Engineer: The target is the bacterial HicB-like antitoxin of toxin-antitoxin system domain-containing protein.

Target sequence: MRDYSYTVIFEPLEEGGYQVIVPAIPEIITYGRTLGEAKEMATDAIKCHLEGLVKDGESIPKDITAEPVTEKLQVSLEKV

Starting minibinder: SAEERIREAKRRLKEALKELKRLFEALVNDPKYSEKAKRMFRRFYKYGMRAISMAKTAADKYILAVLSIKKLKRIAAEQ

The predicted pose of the binder on its target:
Amino acid sequence: MRDYSYTVIFEPLEEGGYQVIVPAIPEIITYGRTLGEAKEMATDAIKCHLEGLVKDGESIPKDITAEPVTEKLQVSLEKV
Amino acid sequence: SAEERIREAKRRLKEALKELKRLFEALVNDPKYSEKAKRMFRRFYKYGMRAISMAKTAADKYILAVLSIKKLKRIAAEQ
């Protein structure tokens, strides 16, 4: 058994739920109605993808090395 | 009503699947794309169709079809 790690981004959808984005495996398409479901769907989709690559004798993609940083900055304005 | 929402979801799904298939066929038959690009279009289409088939409701299938169309357009623009 081998363990693999991938960065996953969960983007909220306007209708509710989350689409899954895996930067190192951009062809993955899945979504979940809750964050928990989206995590399960992402895990299953990644596993299925990697199993296909192994079966085809292709190399396993490496995860991205640089991740975007998000921060919430507090900005005060002088009284207007 | 619940009945009307189910009928609308199925109608939207049918139209989205037609659009997805038409887009895919247009891309793989367009001579401006390399064979490498066309292999990528086939891979994205295959993953999209698998996701749709695994979804349980017409509403979820519709969301996945729309996401599949968007991804296919995006990867085509990058080629």

Analyst: All structures and effects on binding here are a model's predictions, not measurements.

Engineer: What does L67E, in the binder's third helix, do?

Analyst: It is predicted to weaken binding sharply. Leu67 rests against the target's Gln19, and with glutamate the model finds no reliable placement for the binder. Burying a charge there is probably costly.

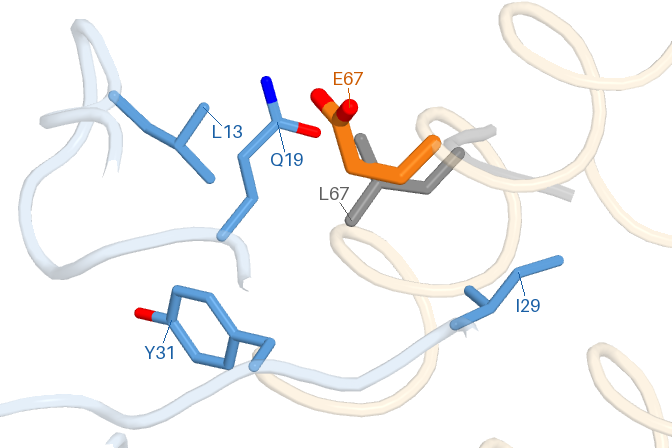
L67E, with the old side chain in gray, the new in orange, and target residues Leu13, Gln19, Ile29 and Tyr31 in blue. Only one of the repeated predictions is pictured each time, with dashes for its possible hydrogen bonds; some don't hold up in repeat predictions, and the text doesn't count them.

Engineer: And F44W/L67Q, which also alters helix 2?

Analyst: That variant is far less likely to bind, by the model. Phe44 originally lies against the target's Pro26 and Glu27, and Leu67 against its Gln19, but no convincing complex remains. Either the larger ring or the polar glutamine could be responsible.

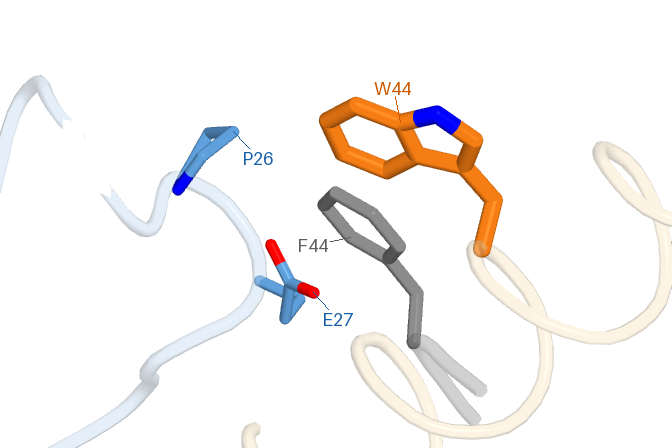
F44W overlaid on the incumbent's pose, beside target Pro26 and Glu27.

Engineer: How about A51Q/K71L?

Analyst: Predicted binding is much weaker, with no dependable pose. Ala51 in helix 2 only grazes the target's Ile29. Lys71 in helix 3 leans on that residue and hydrogen-bonds to the target backbone at Pro26 and Ile28. Leucine cannot make those bonds, though this pair doesn't separate the two changes.

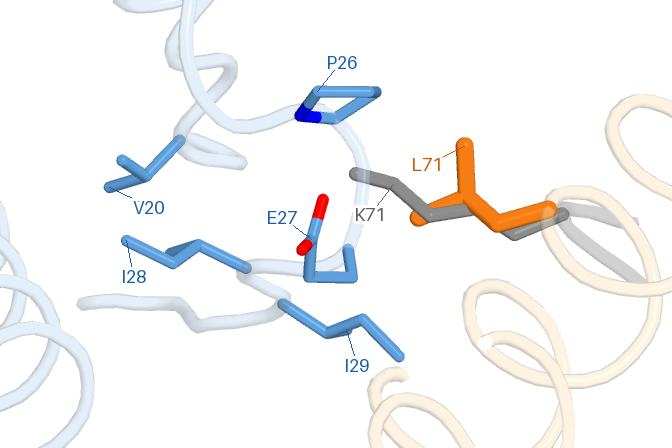
K71L with target Val20, Pro26, Glu27, Ile28 and Ile29.

Engineer: What happens with K71I alone?

Analyst: It too is predicted to weaken binding greatly, leaving the binder's placement uncertain. Isoleucine offers hydrocarbon but no amino group, which suggests that lysine's bonds to the target loop matter.

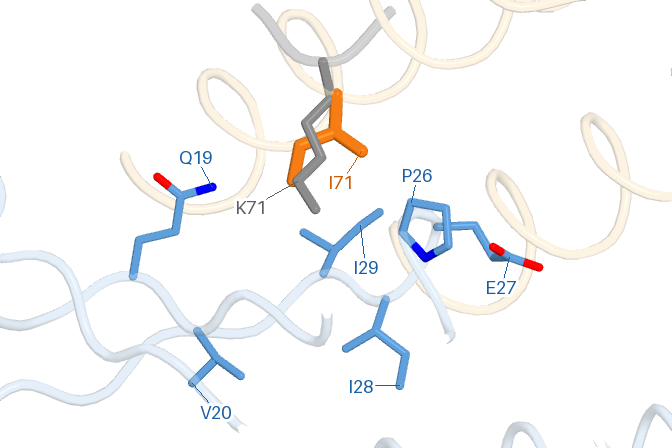
K71I near target Gln19, Val20 and Pro26 through Ile29.

Engineer: And L64H/K71Y, both in helix 3?

Analyst: By the model, binding becomes far less likely. The variant replaces the leucine that meets the target's Thr30 along with the backbone-binding lysine, and no clear pose emerges. Each change's share is unknown, and the starting design remains the incumbent.

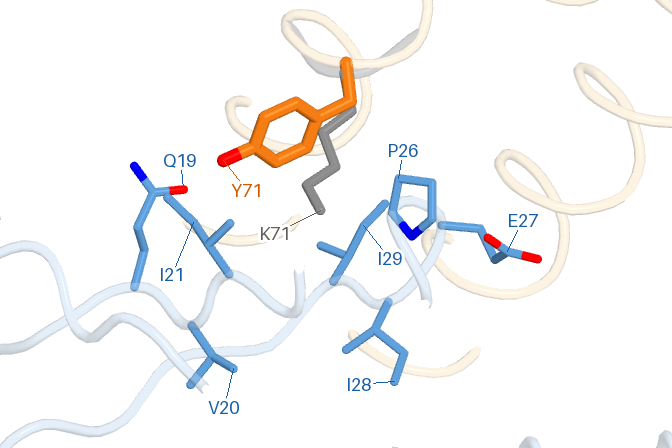
K71Y overlaid on the incumbent's pose, near target Gln19 through Ile21 and Pro26 through Ile29.

Engineer: What about F44V?

Analyst: This change is predicted to strengthen binding greatly, and the variant becomes the incumbent. Valine keeps phenylalanine's contact with the target's Glu27 and trades Pro26 for Ile29. Binder Arg50 gains a salt bridge to target Asp44, while binder Lys71 loses its bond to the target's Ile28 backbone. A smaller side chain may let helix 2 settle more comfortably against the loop.

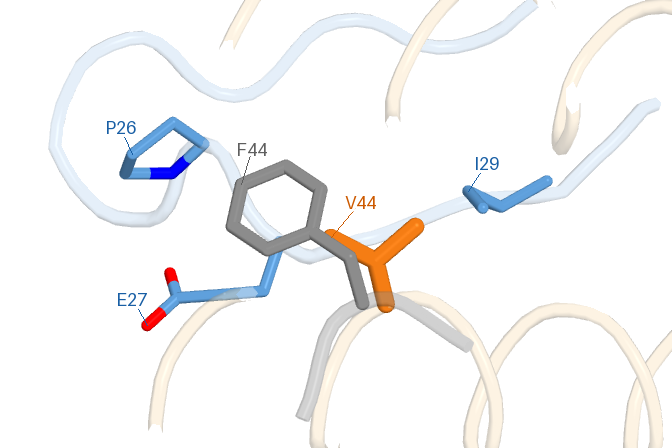
F44V beside target Pro26, Glu27 and Ile29.

Engineer: With Val44 kept, what does Y47V do, a turn along helix 2?

Analyst: It makes binding more likely, by the model, and is carried forward. Tyrosine touches the target's Glu27 and hydrogen-bonds to its His49, whereas valine sits against Ala45, Cys48 and His49 on the target helix. Binder Arg39 now reaches target Asp56 and Glu58, though binder Arg43 loses target Glu27. A closer fit between helices plausibly outweighs the lost bonds.

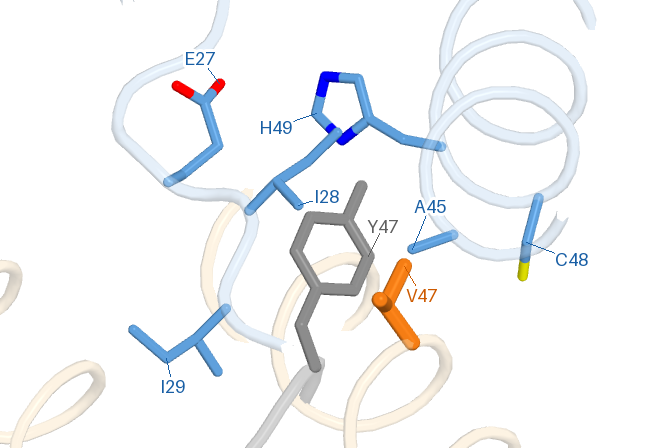
Y47V among target Glu27, Ile28, Ile29, Ala45, Cys48 and His49.

Engineer: How does L64W fare?

Analyst: Predicted binding weakens severely. Leu64 fits against the target's Thr30 and Tyr31, and with tryptophan the binder has no trustworthy placement. The ring is probably too bulky for that space.

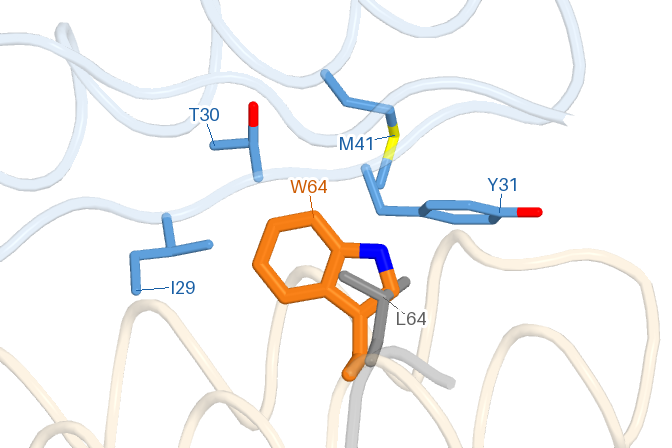
L64W with target Ile29, Thr30, Tyr31 and Met41.

Engineer: And A51H/S68G?

Analyst: The pair is predicted to strengthen binding, and both changes join the incumbent. Ala51 only brushes the target's Thr30 and Met41. Histidine nestles among its Thr30, Met41, Asp44 and Ala45, hydrogen-bonding to Thr30 and Asp44, although binder Val47 loses some packing. Position 68, in helix 3, hardly reaches target Ile29 either way. Histidine appears to fill a partly polar gap, but neither change is seen alone, so they share the credit.

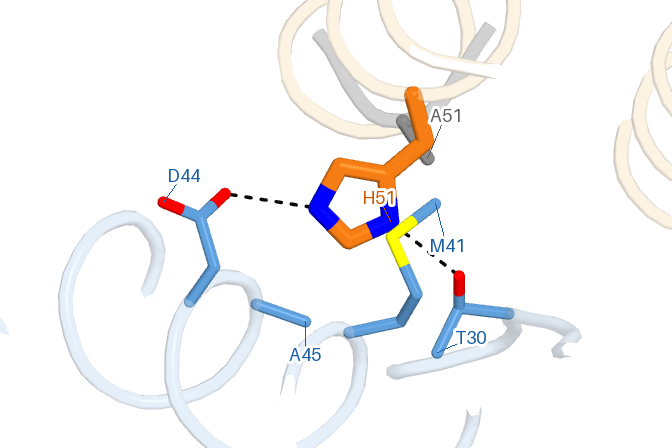
A51H among target Thr30, Met41, Asp44 and Ala45.

Engineer: What does R43Q do in helix 2?

Analyst: The model makes this variant less likely to bind. Arg43 forms salt bridges with the target's Glu27, Asp56 and Glu58 and lies along its Gly52 and Leu53. Glutamine instead hydrogen-bonds to target His49, and binder Arg39, Arg50 and His51 each lose some packing. The cost could lie in that rearrangement as much as in the charge.

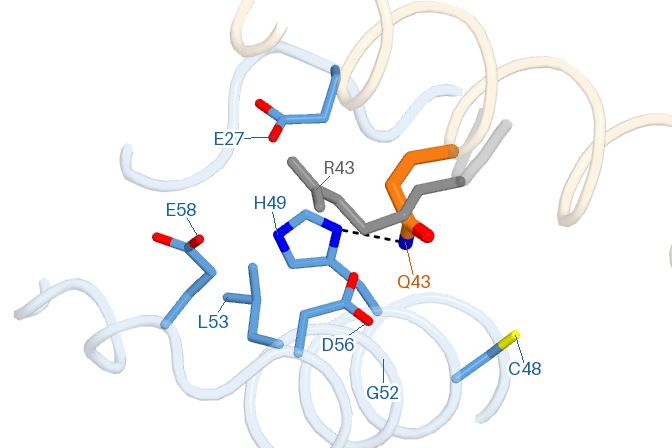
R43Q with target Glu27, His49, Gly52, Leu53, Asp56 and Glu58.

Engineer: How about L67V?

Analyst: Binding is predicted to weaken. Leucine spans the target's Gln19 and Ile29, while valine reaches only Ile29. The position seems to need length as well as a nonpolar surface.

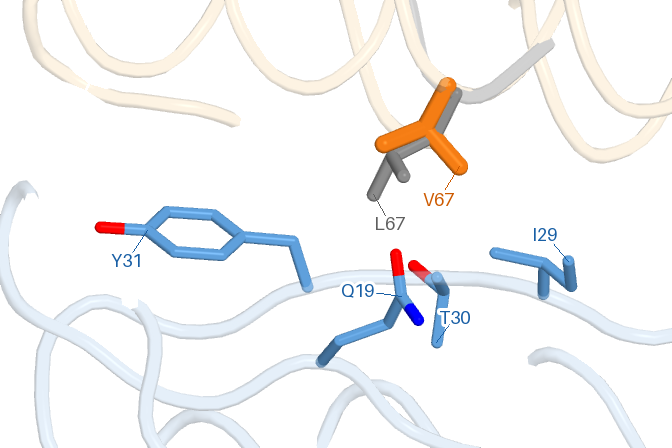
L67V beside target Gln19, Ile29, Thr30 and Tyr31.

Engineer: And L64A/K71I?

Analyst: Together they lower the modelled likelihood of binding. Alanine loses leucine's hold on the target's Thr30 and Tyr31. Isoleucine still touches target Glu27 and Ile29 but gives up the bond to the Pro26 backbone. Binder Arg74 bonds there instead, perhaps explaining why a pose survives here when it doesn't with K71I in the starting design.

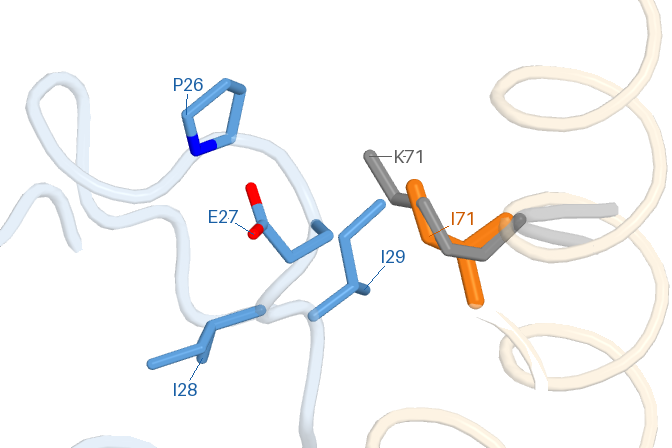
K71I against target Pro26, Glu27, Ile28 and Ile29.

Engineer: What comes of I63E, in helix 3?

Analyst: It is predicted to weaken binding. Ile63 contacts the target's Glu15 and Tyr31. Glutamate keeps the tyrosine contact but brings a negative charge close to Glu15, so repulsion is the likely cause.

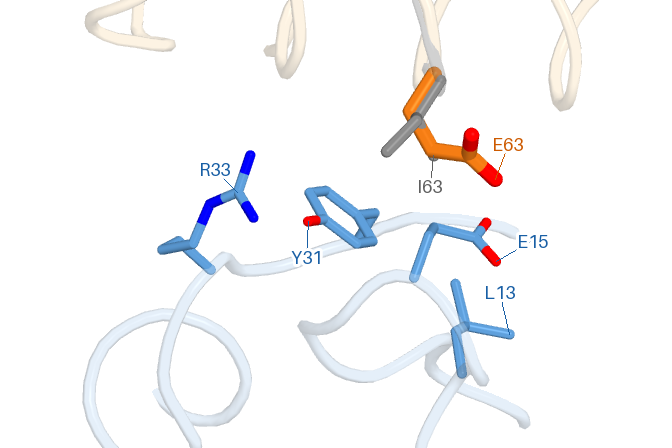
I63E near target Leu13, Glu15, Tyr31 and Arg33.

Engineer: What about R43V?

Analyst: Predicted binding is essentially unchanged, and the incumbent stays. Valine gives up arginine's salt bridges and rests on the target's Glu27 and His49, while binder Lys46 and Ile75 gain packing. Those bridges therefore look replaceable. The contacts don't clearly explain why valine is tolerated and glutamine isn't.

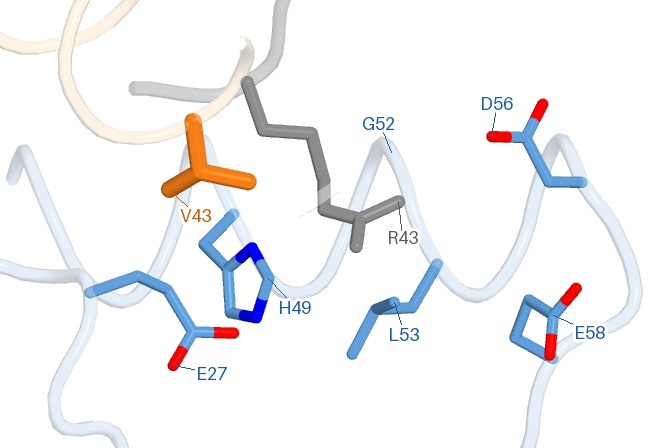
R43V with target Glu27, His49, Gly52, Leu53, Asp56 and Glu58.

Engineer: And R43W/I63R?

Analyst: This variant is less likely to bind, by the model. Arg63 gains a salt bridge to the target's Glu15, while Trp43 exchanges arginine's bridges for packing against target Glu27, His49 and Gly52. Binder Arg39 also loses target Asp56 and Glu58. Those losses may outweigh the new charge pair, but the effect of I63R alone is unknown.

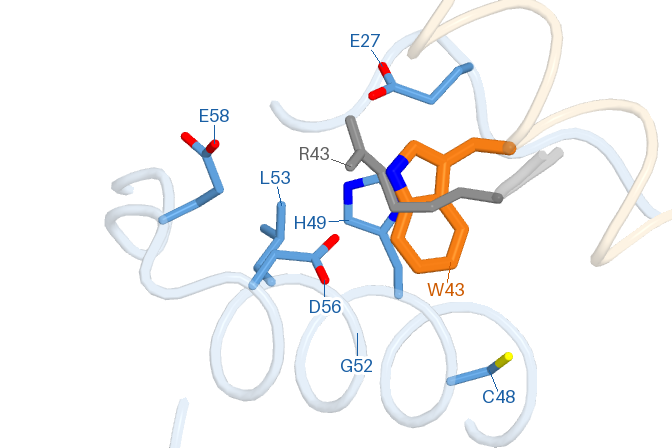
R43W among target Glu27, His49, Gly52, Asp56 and Glu58.

Engineer: How does R43E/L64S do?

Analyst: It is predicted to weaken binding drastically, with no credible complex. Glutamate would face the acidic target residues that arginine pairs with, and serine would forfeit much of leucine's packing against target Thr30 and Tyr31. Both could contribute.

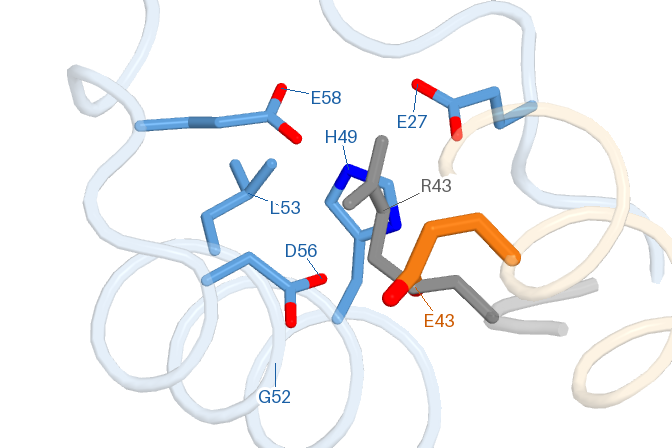
R43E overlaid on the incumbent's pose, near target Glu27, His49, Asp56 and Glu58.

Engineer: And I75N, in helix 3?

Analyst: Binding becomes far less likely, by the model, which can no longer place the binder reliably. Ile75 only skims the target's Glu27, so the contacts don't explain this. Asparagine might destabilize the binder's own helix.

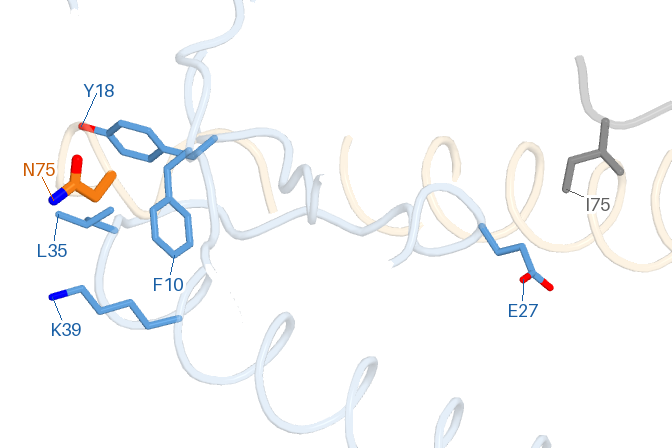
I75N overlaid on the incumbent's pose, with target Phe10, Tyr18, Glu27, Leu35 and Lys39.

Engineer: Which design is best overall?

Analyst: The incumbent carrying F44V/Y47V/A51H/S68G, which the model makes far more likely to bind than the start.

Its sequence: SAEERIREAKRRLKEALKELKRLFEALVNDPKYSEKAKRMFRRVYKVGMRHISMAKTAADKYILAVLGIKKLKRIAAEQ

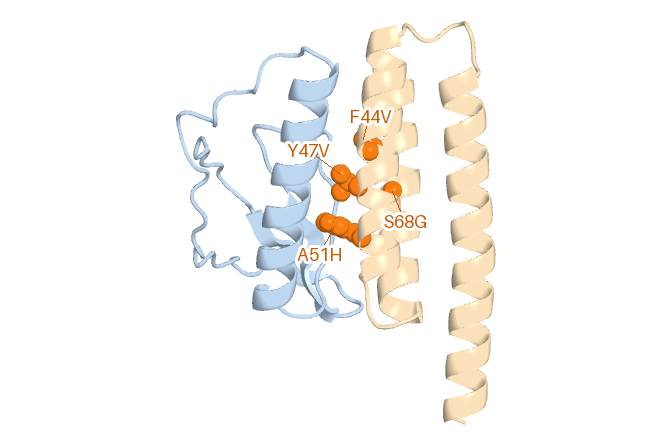
The whole final complex, with the target pale blue, the binder pale orange and side chains that differ from the start as orange spheres.

Engineer: So what does this target want from a binder?

Analyst: On binder helix 2, the predictions favor compact valines over aromatic rings at 44 and 47, facing the target's Glu27 and Ala45. They also favor His51, seen only together with Gly68, bonding to target Thr30 and Asp44. Binder Arg39, Arg43 and Arg50 pair with the target's acidic side chains, though valine serves about as well at 43.

On helix 3, they favor nonpolar Ile63, Leu64 and Leu67 against the target surface around Ile29 to Tyr31, Lys71 bonding to the target's Pro26 backbone, and keeping Ile75. They argue against glutamate at 63 or 67, tryptophan at 64, a shorter side chain at 67, glutamine at 43, asparagine at 75, and a hydrophobic replacement for Lys71.